The target is the protease inhibitor Inh from Hyphomicrobium.

Target sequence: MVRTAVSQMLRAVAAGGFALAVGVSCVNVSSANAEPASLTGSWSGNGSISFSSGSKERARCRARFAKTGASSYAMSATCATPSAKVDQSATLYKSGANSYTGSFFNQQYNTGGSIRITVSGRTQSVRLSGEAGSAIFKLRKL

Starting binder: DLTIKEKLEQLSPEELEQLRRKFFAFKKRNFGGPPPKTNEEFLEAVDGISERQFYVFFFFSQLINN

Predicted starting complex, target first:
Amino acid sequence: MVRTAVSQMLRAVAAGGFALAVGVSCVNVSSANAEPASLTGSWSGNGSISFSSGSKERARCRARFAKTGASSYAMSATCATPSAKVDQSATLYKSGANSYTGSFFNQQYNTGGSIRITVSGRTQSVRLSGEAGSAIFKLRKL
Amino acid sequence: DLTIKEKLEQLSPEELEQLRRKFFAFKKRNFGGPPPKTNEEFLEAVDGISERQFYVFFFFSQLINN
Repeated sequence: MVRTAVSQMLRAVAAGGFALAVGVSCVNVSSANAEPASLTGSWSGNGSISFSSGSKERARCRARFAKTGASSYAMSATCATPSAKVDQSATLYKSGANSYTGSFFNQQYNTGGSIRITVSGRTQSVRLSGEAGSAIFKLRKL
Repeated sequence: DLTIKEKLEQLSPEELEQLRRKFFAFKKRNFGGPPPKTNEEFLEAVDGISERQFYVFFFFSQLINN
């Protein structure tokens, strides 16, 4: 019986949410006298996707962020891997001086995930996590 | 090796329905048209795509709010 990566994905989705393990790669002390790092703008970079099936793929993404409220931001992004090109949008909320988060759950489709972004100057670290897999990206402001 | 369609055909109808509902939240941008409403439509939609494309689409579908 071939109950392979597809069965693993189904079981992983049914098992509930994943705890995010955010790397502490951005423990730098921000300068109090400099302009705060800003998510707004256009960004480009690369990352790695680790699928819940065990497979991995590299991705290149371009993303744009626009402020939509006091602490909310709209993201639009295009990502390309060797296997596919996808367009994505999301809403993020400021959760700290250099941190932005989004949690996604669609009850109709019973699917969800989370995104965490840490901005440091003209770079950002992105962590995506969910039952279908996880990803880490490093982007630089254009 | 089995295609992604052949692997999906080995799931129970309930498992396939659950996967269908989660996967095709991305329906319009990545597959065209409305999301498949039946398991048969879902299997037709994944016919001819690679396992790697399926995983990429499934990964990004988890970031959709509707």

All structures and shifts in binding described here are computed by a model, not measured.

## Variant 1: position 19

The change is L to P at position 19, in the binder's helix 2, where leucine only grazes target V6. Predicted binding is reduced, so the starting design remains the incumbent. The model cannot place this variant with confidence. Leucine may help support the binder's fold, a job that helix-breaking proline would do poorly.

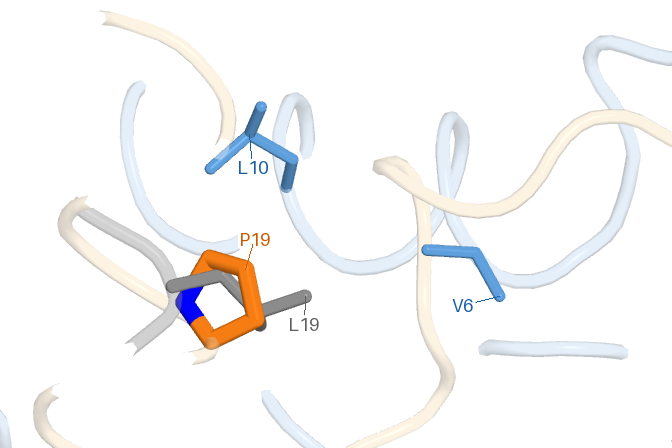
L to P at position 19, overlaid on the earlier pose, with the old side chain gray, the new one orange, and target V6 and L10 blue. Here and below, any dashes link polar atoms that lie close in one sampled model; a bond that most other predictions lack is treated as absent in the text.

## Variant 2: position 63

In helix 4, L to F at position 63 replaces a leucine that sits against target F104 and L128 and hydrogen bonds through its backbone to Q88. Computed binding goes up, making this the incumbent. Phenylalanine keeps those contacts and adds target G113, S114, I115 and S129, although binder Q62 loses a hydrogen bond to target G133. The broad ring probably covers this patch of strands more fully.

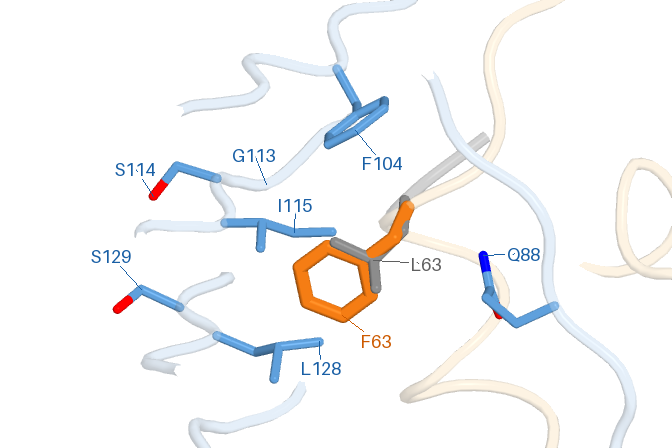
L to F at position 63, among target Q88, F104, G113, S114, I115, L128 and S129.

## Variant 3: position 7

Binder K7, in helix 1, rests against target V6. With K to R at position 7, the design is far less likely to bind, by the model, and the change is dropped. No reliable pose emerges, so contacts cannot explain why a swap that preserves charge costs so much.

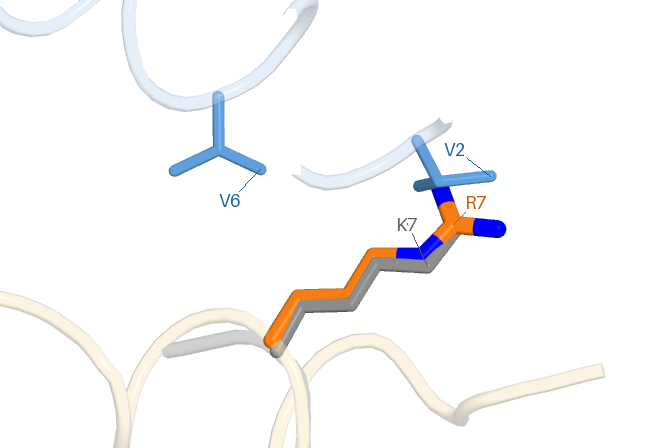
K to R at position 7, overlaid on the earlier pose near target V2 and V6.

## Variant 4: position 52

Next is R to N at position 52, in helix 4. The arginine forms a salt bridge with target E57, touches S83 and hydrogen bonds to the K56 backbone. Predicted binding is essentially unchanged, and the incumbent keeps arginine. Asparagine only brushes target S55, E57 and S83, so the salt bridge seems dispensable, though new contacts elsewhere, including binder F60 against target Q88, may compensate.

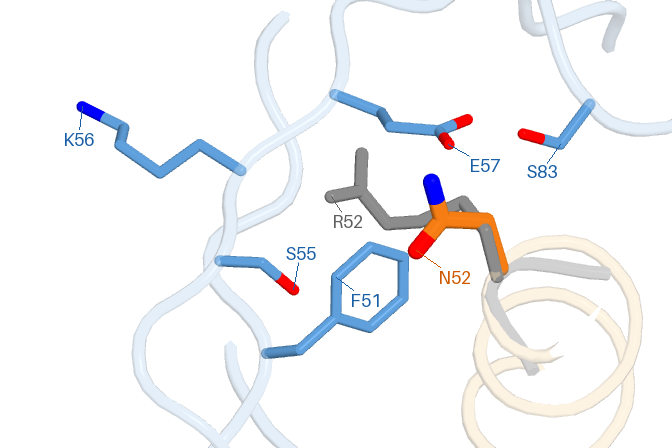
R to N at position 52, beside target S55, K56, E57 and S83.

## Variant 5: position 1

D to Q at position 1 removes a negative charge from the binder's first residue, which has no consistent contact with the target. Computed binding goes down sharply, and aspartate stays. The model finds no dependable arrangement for the complex, and the contacts offer no explanation.

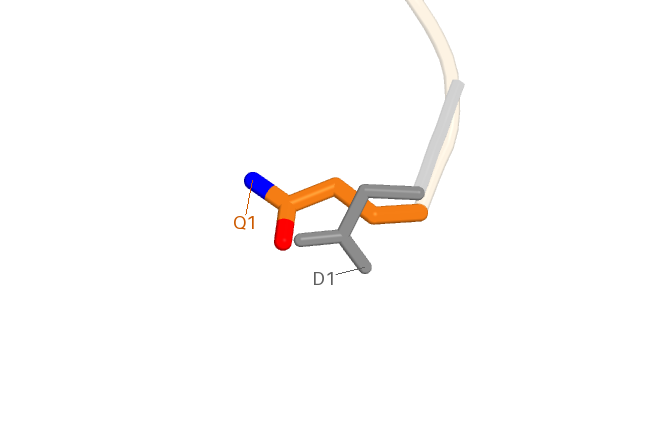
D to Q at position 1, overlaid on the earlier pose, with no target residue close enough to draw.

## Variant 6: position 26

F to Y at position 26 adds a hydroxyl to a helix 2 ring that lies against target V86. The change is predicted to be about neutral and is not kept. Tyrosine makes only glancing contact with target D87 and Q88, which suggests that this ring's packing on V86 is not essential.

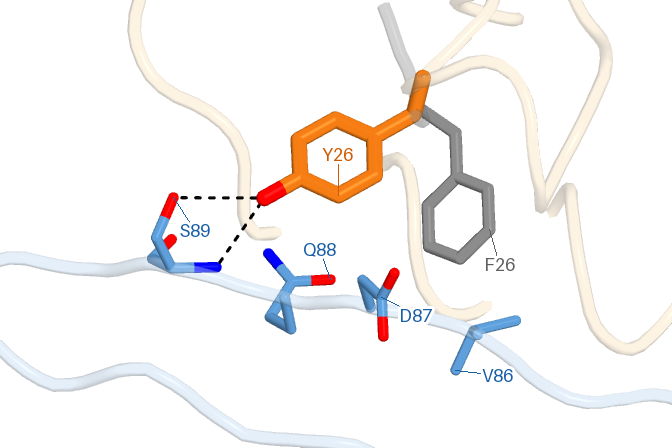
F to Y at position 26, with target V86, D87, Q88 and S89.

## Variant 7: position 27

K to F at position 27 replaces a helix 2 lysine that has no regular partner on the target. Predicted binding is improved, and the change joins F63 in the incumbent.

The phenylalanine has no regular partner either, so the effect is probably indirect, perhaps through how the helices settle together. Around target Q88, binder R29 gains a hydrogen bond to the backbone, while binder F60 gains packing and a hydrogen bond as F63 loses its own. Binder N66 also loses its bond to target N106.

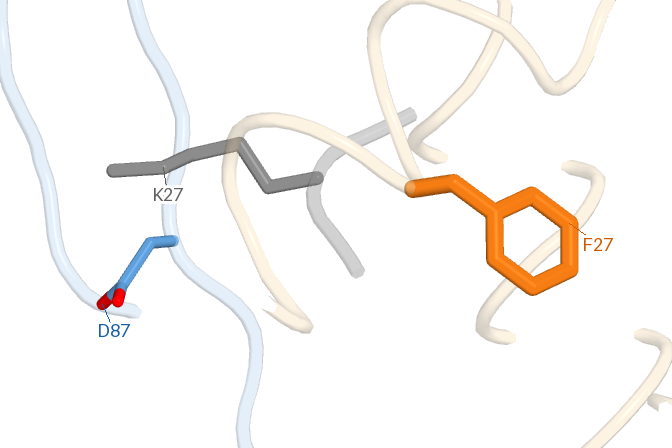
K to F at position 27, with target D87.

## Variant 8: position 58

Binder F58, in helix 4, leans on target A132. F to L at position 58 makes the design more likely to bind, by the model, and is carried forward.

Leucine keeps that contact, while helix 2 trades partners. Binder R29 gives up the target Q88 backbone for a salt bridge with D87 and packing on K85, and binder N30 meets target A84. Binder R21 and K22 release target Y109 and T111. The smaller side chain may let the binder seat itself differently against the strand.

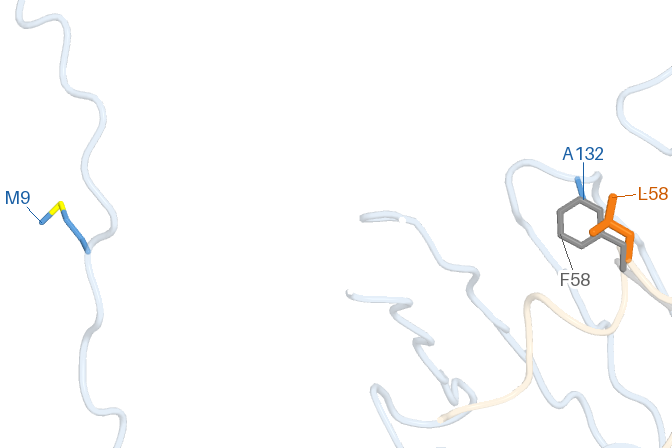
F to L at position 58, with target M9 and A132.

## Variant 9: position 19

L to R at position 19 puts a charge where leucine now just skims target Y109. The change is predicted to be strongly deleterious, and the incumbent stands. Arginine finds no lasting contact, and the grip of binder R29 and N30 on target A84, K85 and D87 loosens. This fits a role for leucine in positioning helix 2.

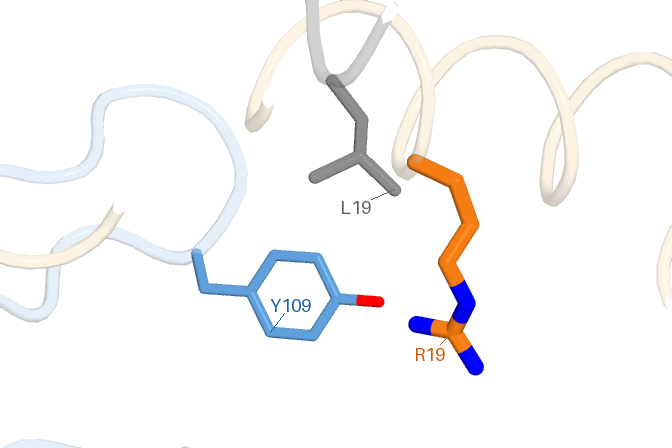
L to R at position 19, near target Y109.

## Variant 10: position 63

F to H at position 63 alters the ring that covers target F104, G113, S114, I115, L128 and S129. Predicted binding is greatly reduced, so phenylalanine stays. The model gives no trustworthy pose. Histidine is aromatic but smaller and more polar, and probably a poor match for the hydrophobic side chains here.

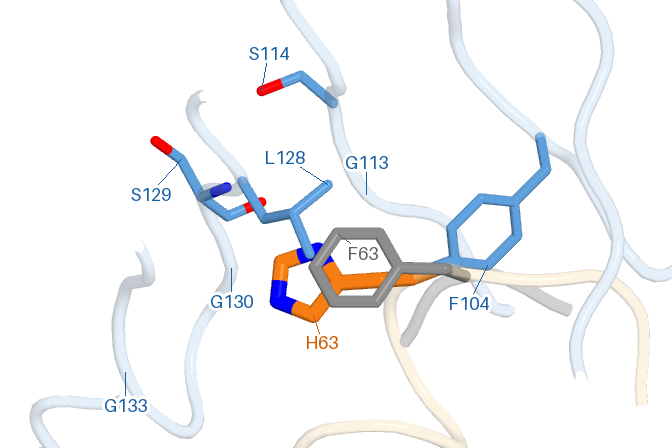
H in place of F at position 63, with target residues including F104, G113, S114, L128 and S129.

## Variant 11: position 29

R to N at position 29 shortens and neutralizes the helix 2 residue that lies along target K85 and pairs with D87. Computed binding goes down, and arginine is retained. Asparagine manages a hydrogen bond to target D87, but the pose shifts: helix 1 picks up contacts near the target's N terminus, while binder F57, L58 and N65 each lose one. Arginine's reach and charged tip may help hold the binder in register.

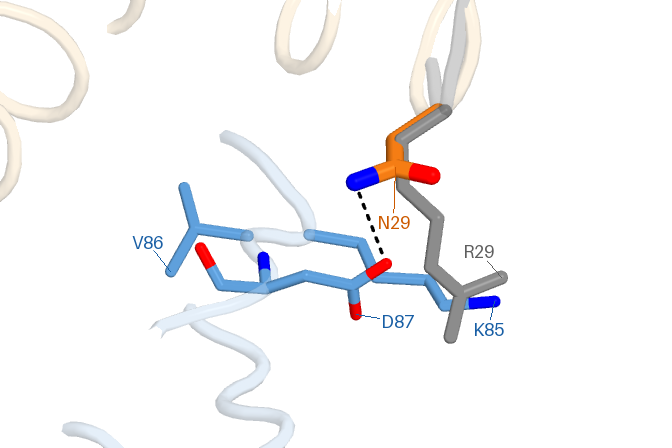
R to N at position 29, with the old binder overlaid on the new pose beside target K85, V86 and D87.

## Variant 12: position 62

Binder Q62, in helix 4, contacts target G130 and A132 and hydrogen bonds to the backbone of E131 and A132. With Q to P at position 62, predicted binding is reduced, leaving the incumbent in place. Proline touches only target G112, and binder R52 and F60 also lose hydrogen bonds. Losing glutamine's bonds is a likely cause, possibly compounded by strain in the helix.

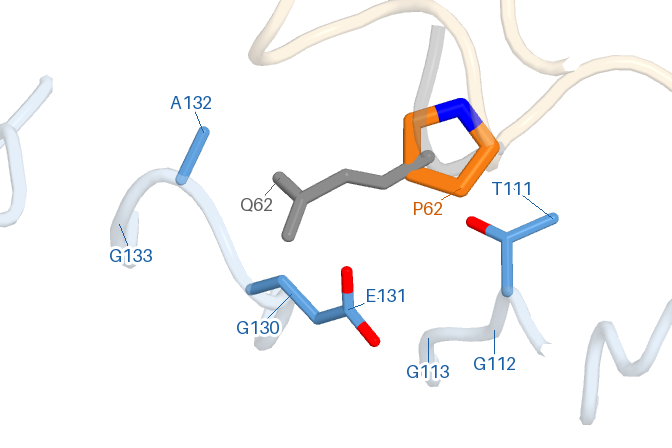
Q to P at position 62, with target residues including G112, G130, E131 and A132.

## Variant 13: position 62

Q to Y at position 62 puts an aromatic ring in place of the same amide, which bonds to the target's E131 and A132 backbone. By the model, this variant is less likely to bind, and it is set aside. Tyrosine lies against both residues without hydrogen bonding to them. The pose moves, and binder R29 loses its salt bridge. Packing alone apparently cannot replace glutamine's polar contacts.

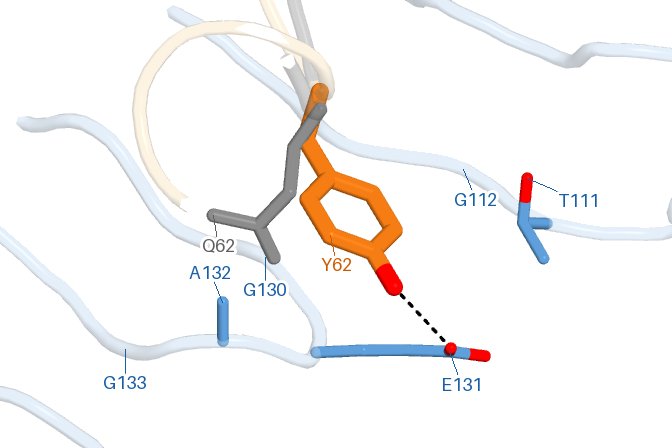
Q to Y at position 62, near target G130, E131, A132 and G133.

## Variant 14: position 59

F to Y at position 59 adds a hydroxyl to a helix 4 ring nestled among target I49, F51, L128, G133, S134 and A135. Computed binding goes down steeply, and the change is discarded. The variant's pose is too uncertain to interpret, but a snug, largely nonpolar site may offer the hydroxyl neither room nor a bonding partner.

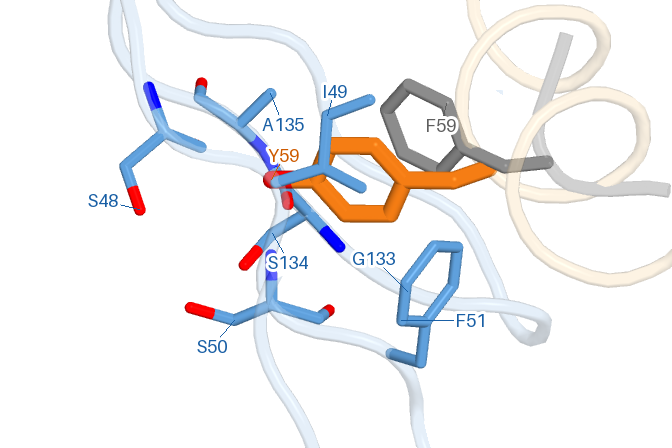
F to Y at position 59, overlaid on the earlier pose among target I49, F51, G133, S134 and A135.

## Variant 15: position 15

E to L at position 15 makes a hydrophobic residue of a helix 2 glutamate that touches target loop residues Q108 and Y109. Computed binding stays about level, and the incumbent is unaltered. Leucine contacts target Q107 instead, as does binder Q18 through a hydrogen bond. Glutamate's charge does not appear necessary at this loop.

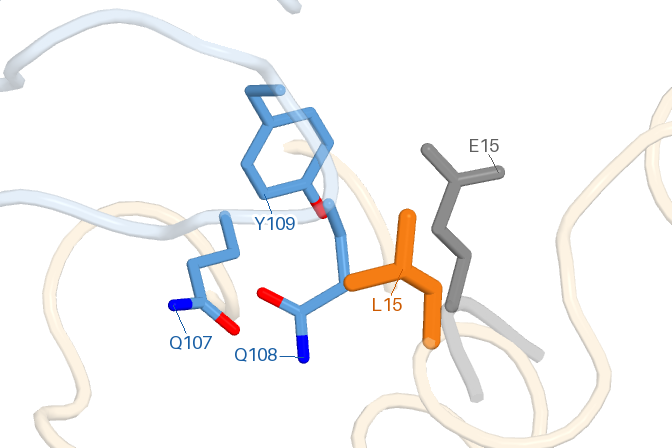
E to L at position 15, beside target Q107, Q108 and Y109.

## Variant 16: position 63

F to M at position 63 substitutes a flexible chain for the ring spanning target F104, G113 to I115, L128 and S129. The model rates this variant far less likely to bind, and F63 remains. Methionine reaches target Q88, F104, I115 and L128 but misses G113, S114 and S129. The binder shifts, and its N65 leaves target F104. The site seems to reward a broad, flat shape as well as hydrophobicity.

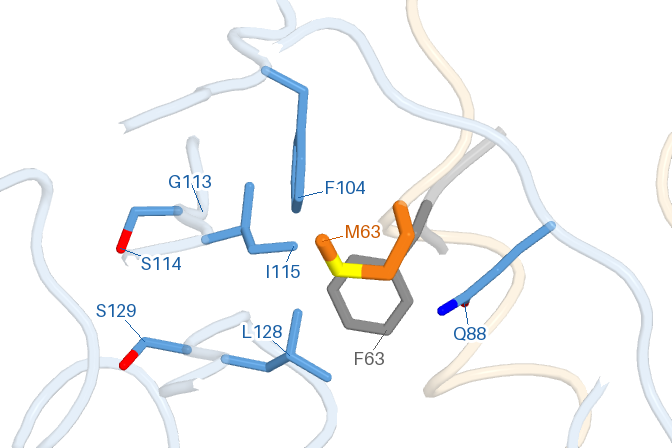
F to M at position 63, among target Q88, F104, G113, S114, I115, L128 and S129.

## Variant 17: position 29

R to K at position 29 preserves the charge of the residue that touches target K85 and forms a salt bridge with D87. The change is predicted to be deleterious and is not adopted. Lysine lies along target D87, Q88 and S89 without the salt bridge, and binder N30 moves from target A84 and K85 to the D87 backbone. Arginine's geometry probably matters along with its charge.

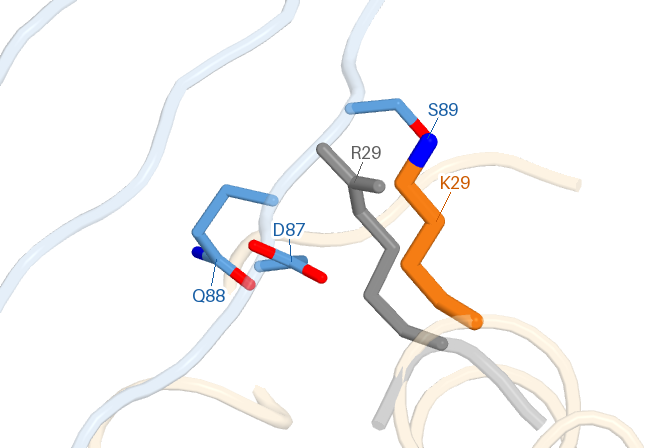
R to K at position 29, with the old binder overlaid on the new pose beside target D87, Q88 and S89.

## Variant 18: position 22

Binder K22, in helix 2, now makes only faint contact with target N106. After K to Y at position 22, predicted binding is much reduced, so lysine stays. Tyrosine does reach target Y109 and T111, but the binder moves. Its R29 slides from target K85 and D87 to Q88 and S89, and its N30 leaves target A84. The added packing may come at the expense of a better overall fit.

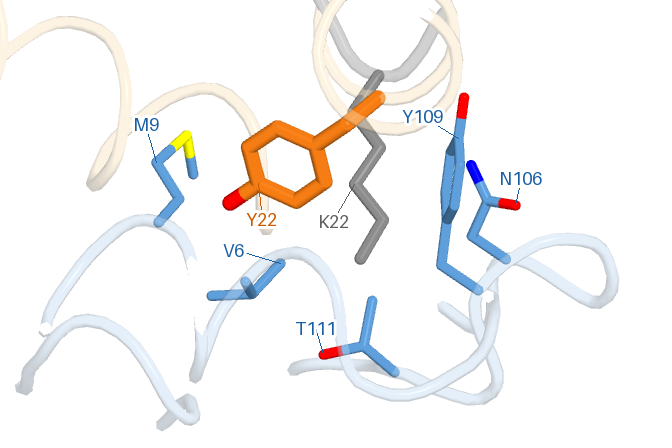
K to Y at position 22, with the old binder overlaid on the new pose near target N106, Y109 and T111.

## Variant 19: position 19

L to Y at position 19 enlarges the side chain that lightly brushes target Y109. Computed binding goes down, and the incumbent holds. Tyrosine makes no stable target contact. Binder R21 and K22 regain target Y109 and T111, while binder R29 loses its salt bridge and N30 its packing on target A84. Together with the proline and arginine results, this suggests that leucine matters for the binder's own shape.

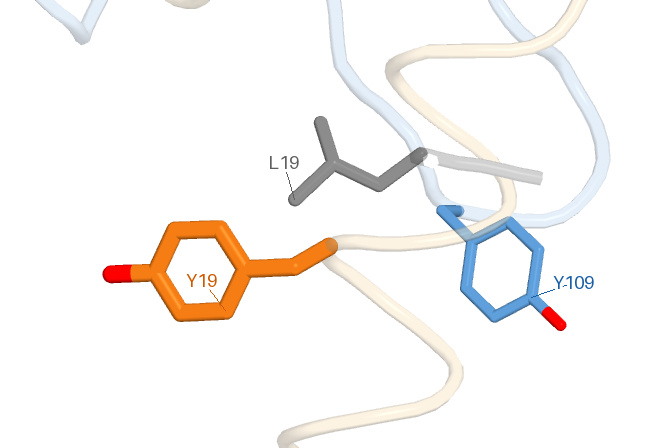
L to Y at position 19, near target Y109.

## The best design and what the predictions favor

The best of the series is variant 8, which combines L to F at position 63, K to F at position 27 and F to L at position 58. Its predicted binding is far better than that of the start, and its interface is modelled with confidence.

Final binder: DLTIKEKLEQLSPEELEQLRRKFFAFFKRNFGGPPPKTNEEFLEAVDGISERQFYVFLFFSQFINN

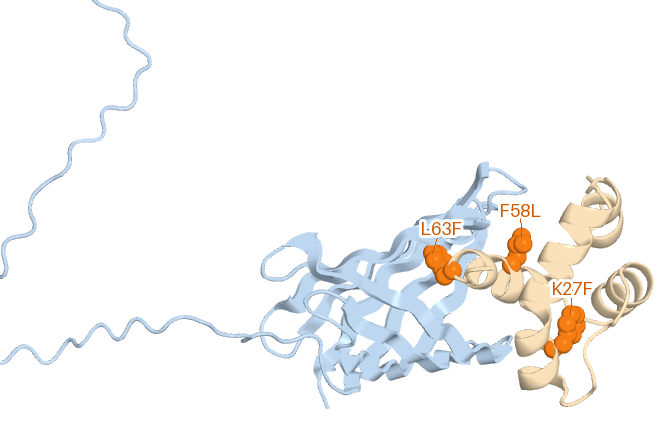
The final complex, with the target pale blue, the binder pale orange and the side chains that differ from the start as orange spheres.

The predictions favor a hydrophobic face on helix 4 laid across the target's strands. Phenylalanine is preferred at binder position 59, against target I49, F51 and L128, and at position 63, against target F104, I115 and L128. Binder Y55, V56, F57 and F60 complete this face, though none was varied. At position 58, leucine does better than the larger ring.

Around that core, the model prefers two specific polar residues: glutamine at binder position 62 for the target's E131 and A132 backbone, and arginine at position 29 for target D87. It also favors leucine at 19 and phenylalanine at 27, probably for indirect reasons. Binder positions 15, 26 and 52 each tolerate the one replacement tried.

By these predictions, the things to avoid in the binder are a hydroxyl on the ring at 59, a smaller or more polar side chain at 63, loss of the amide at 62, and helix 2 changes that draw R29 out of its salt bridge, even when they add packing elsewhere. Binder D1 and K7 are also best retained, since mild changes at both carry large, unexplained losses in computed binding.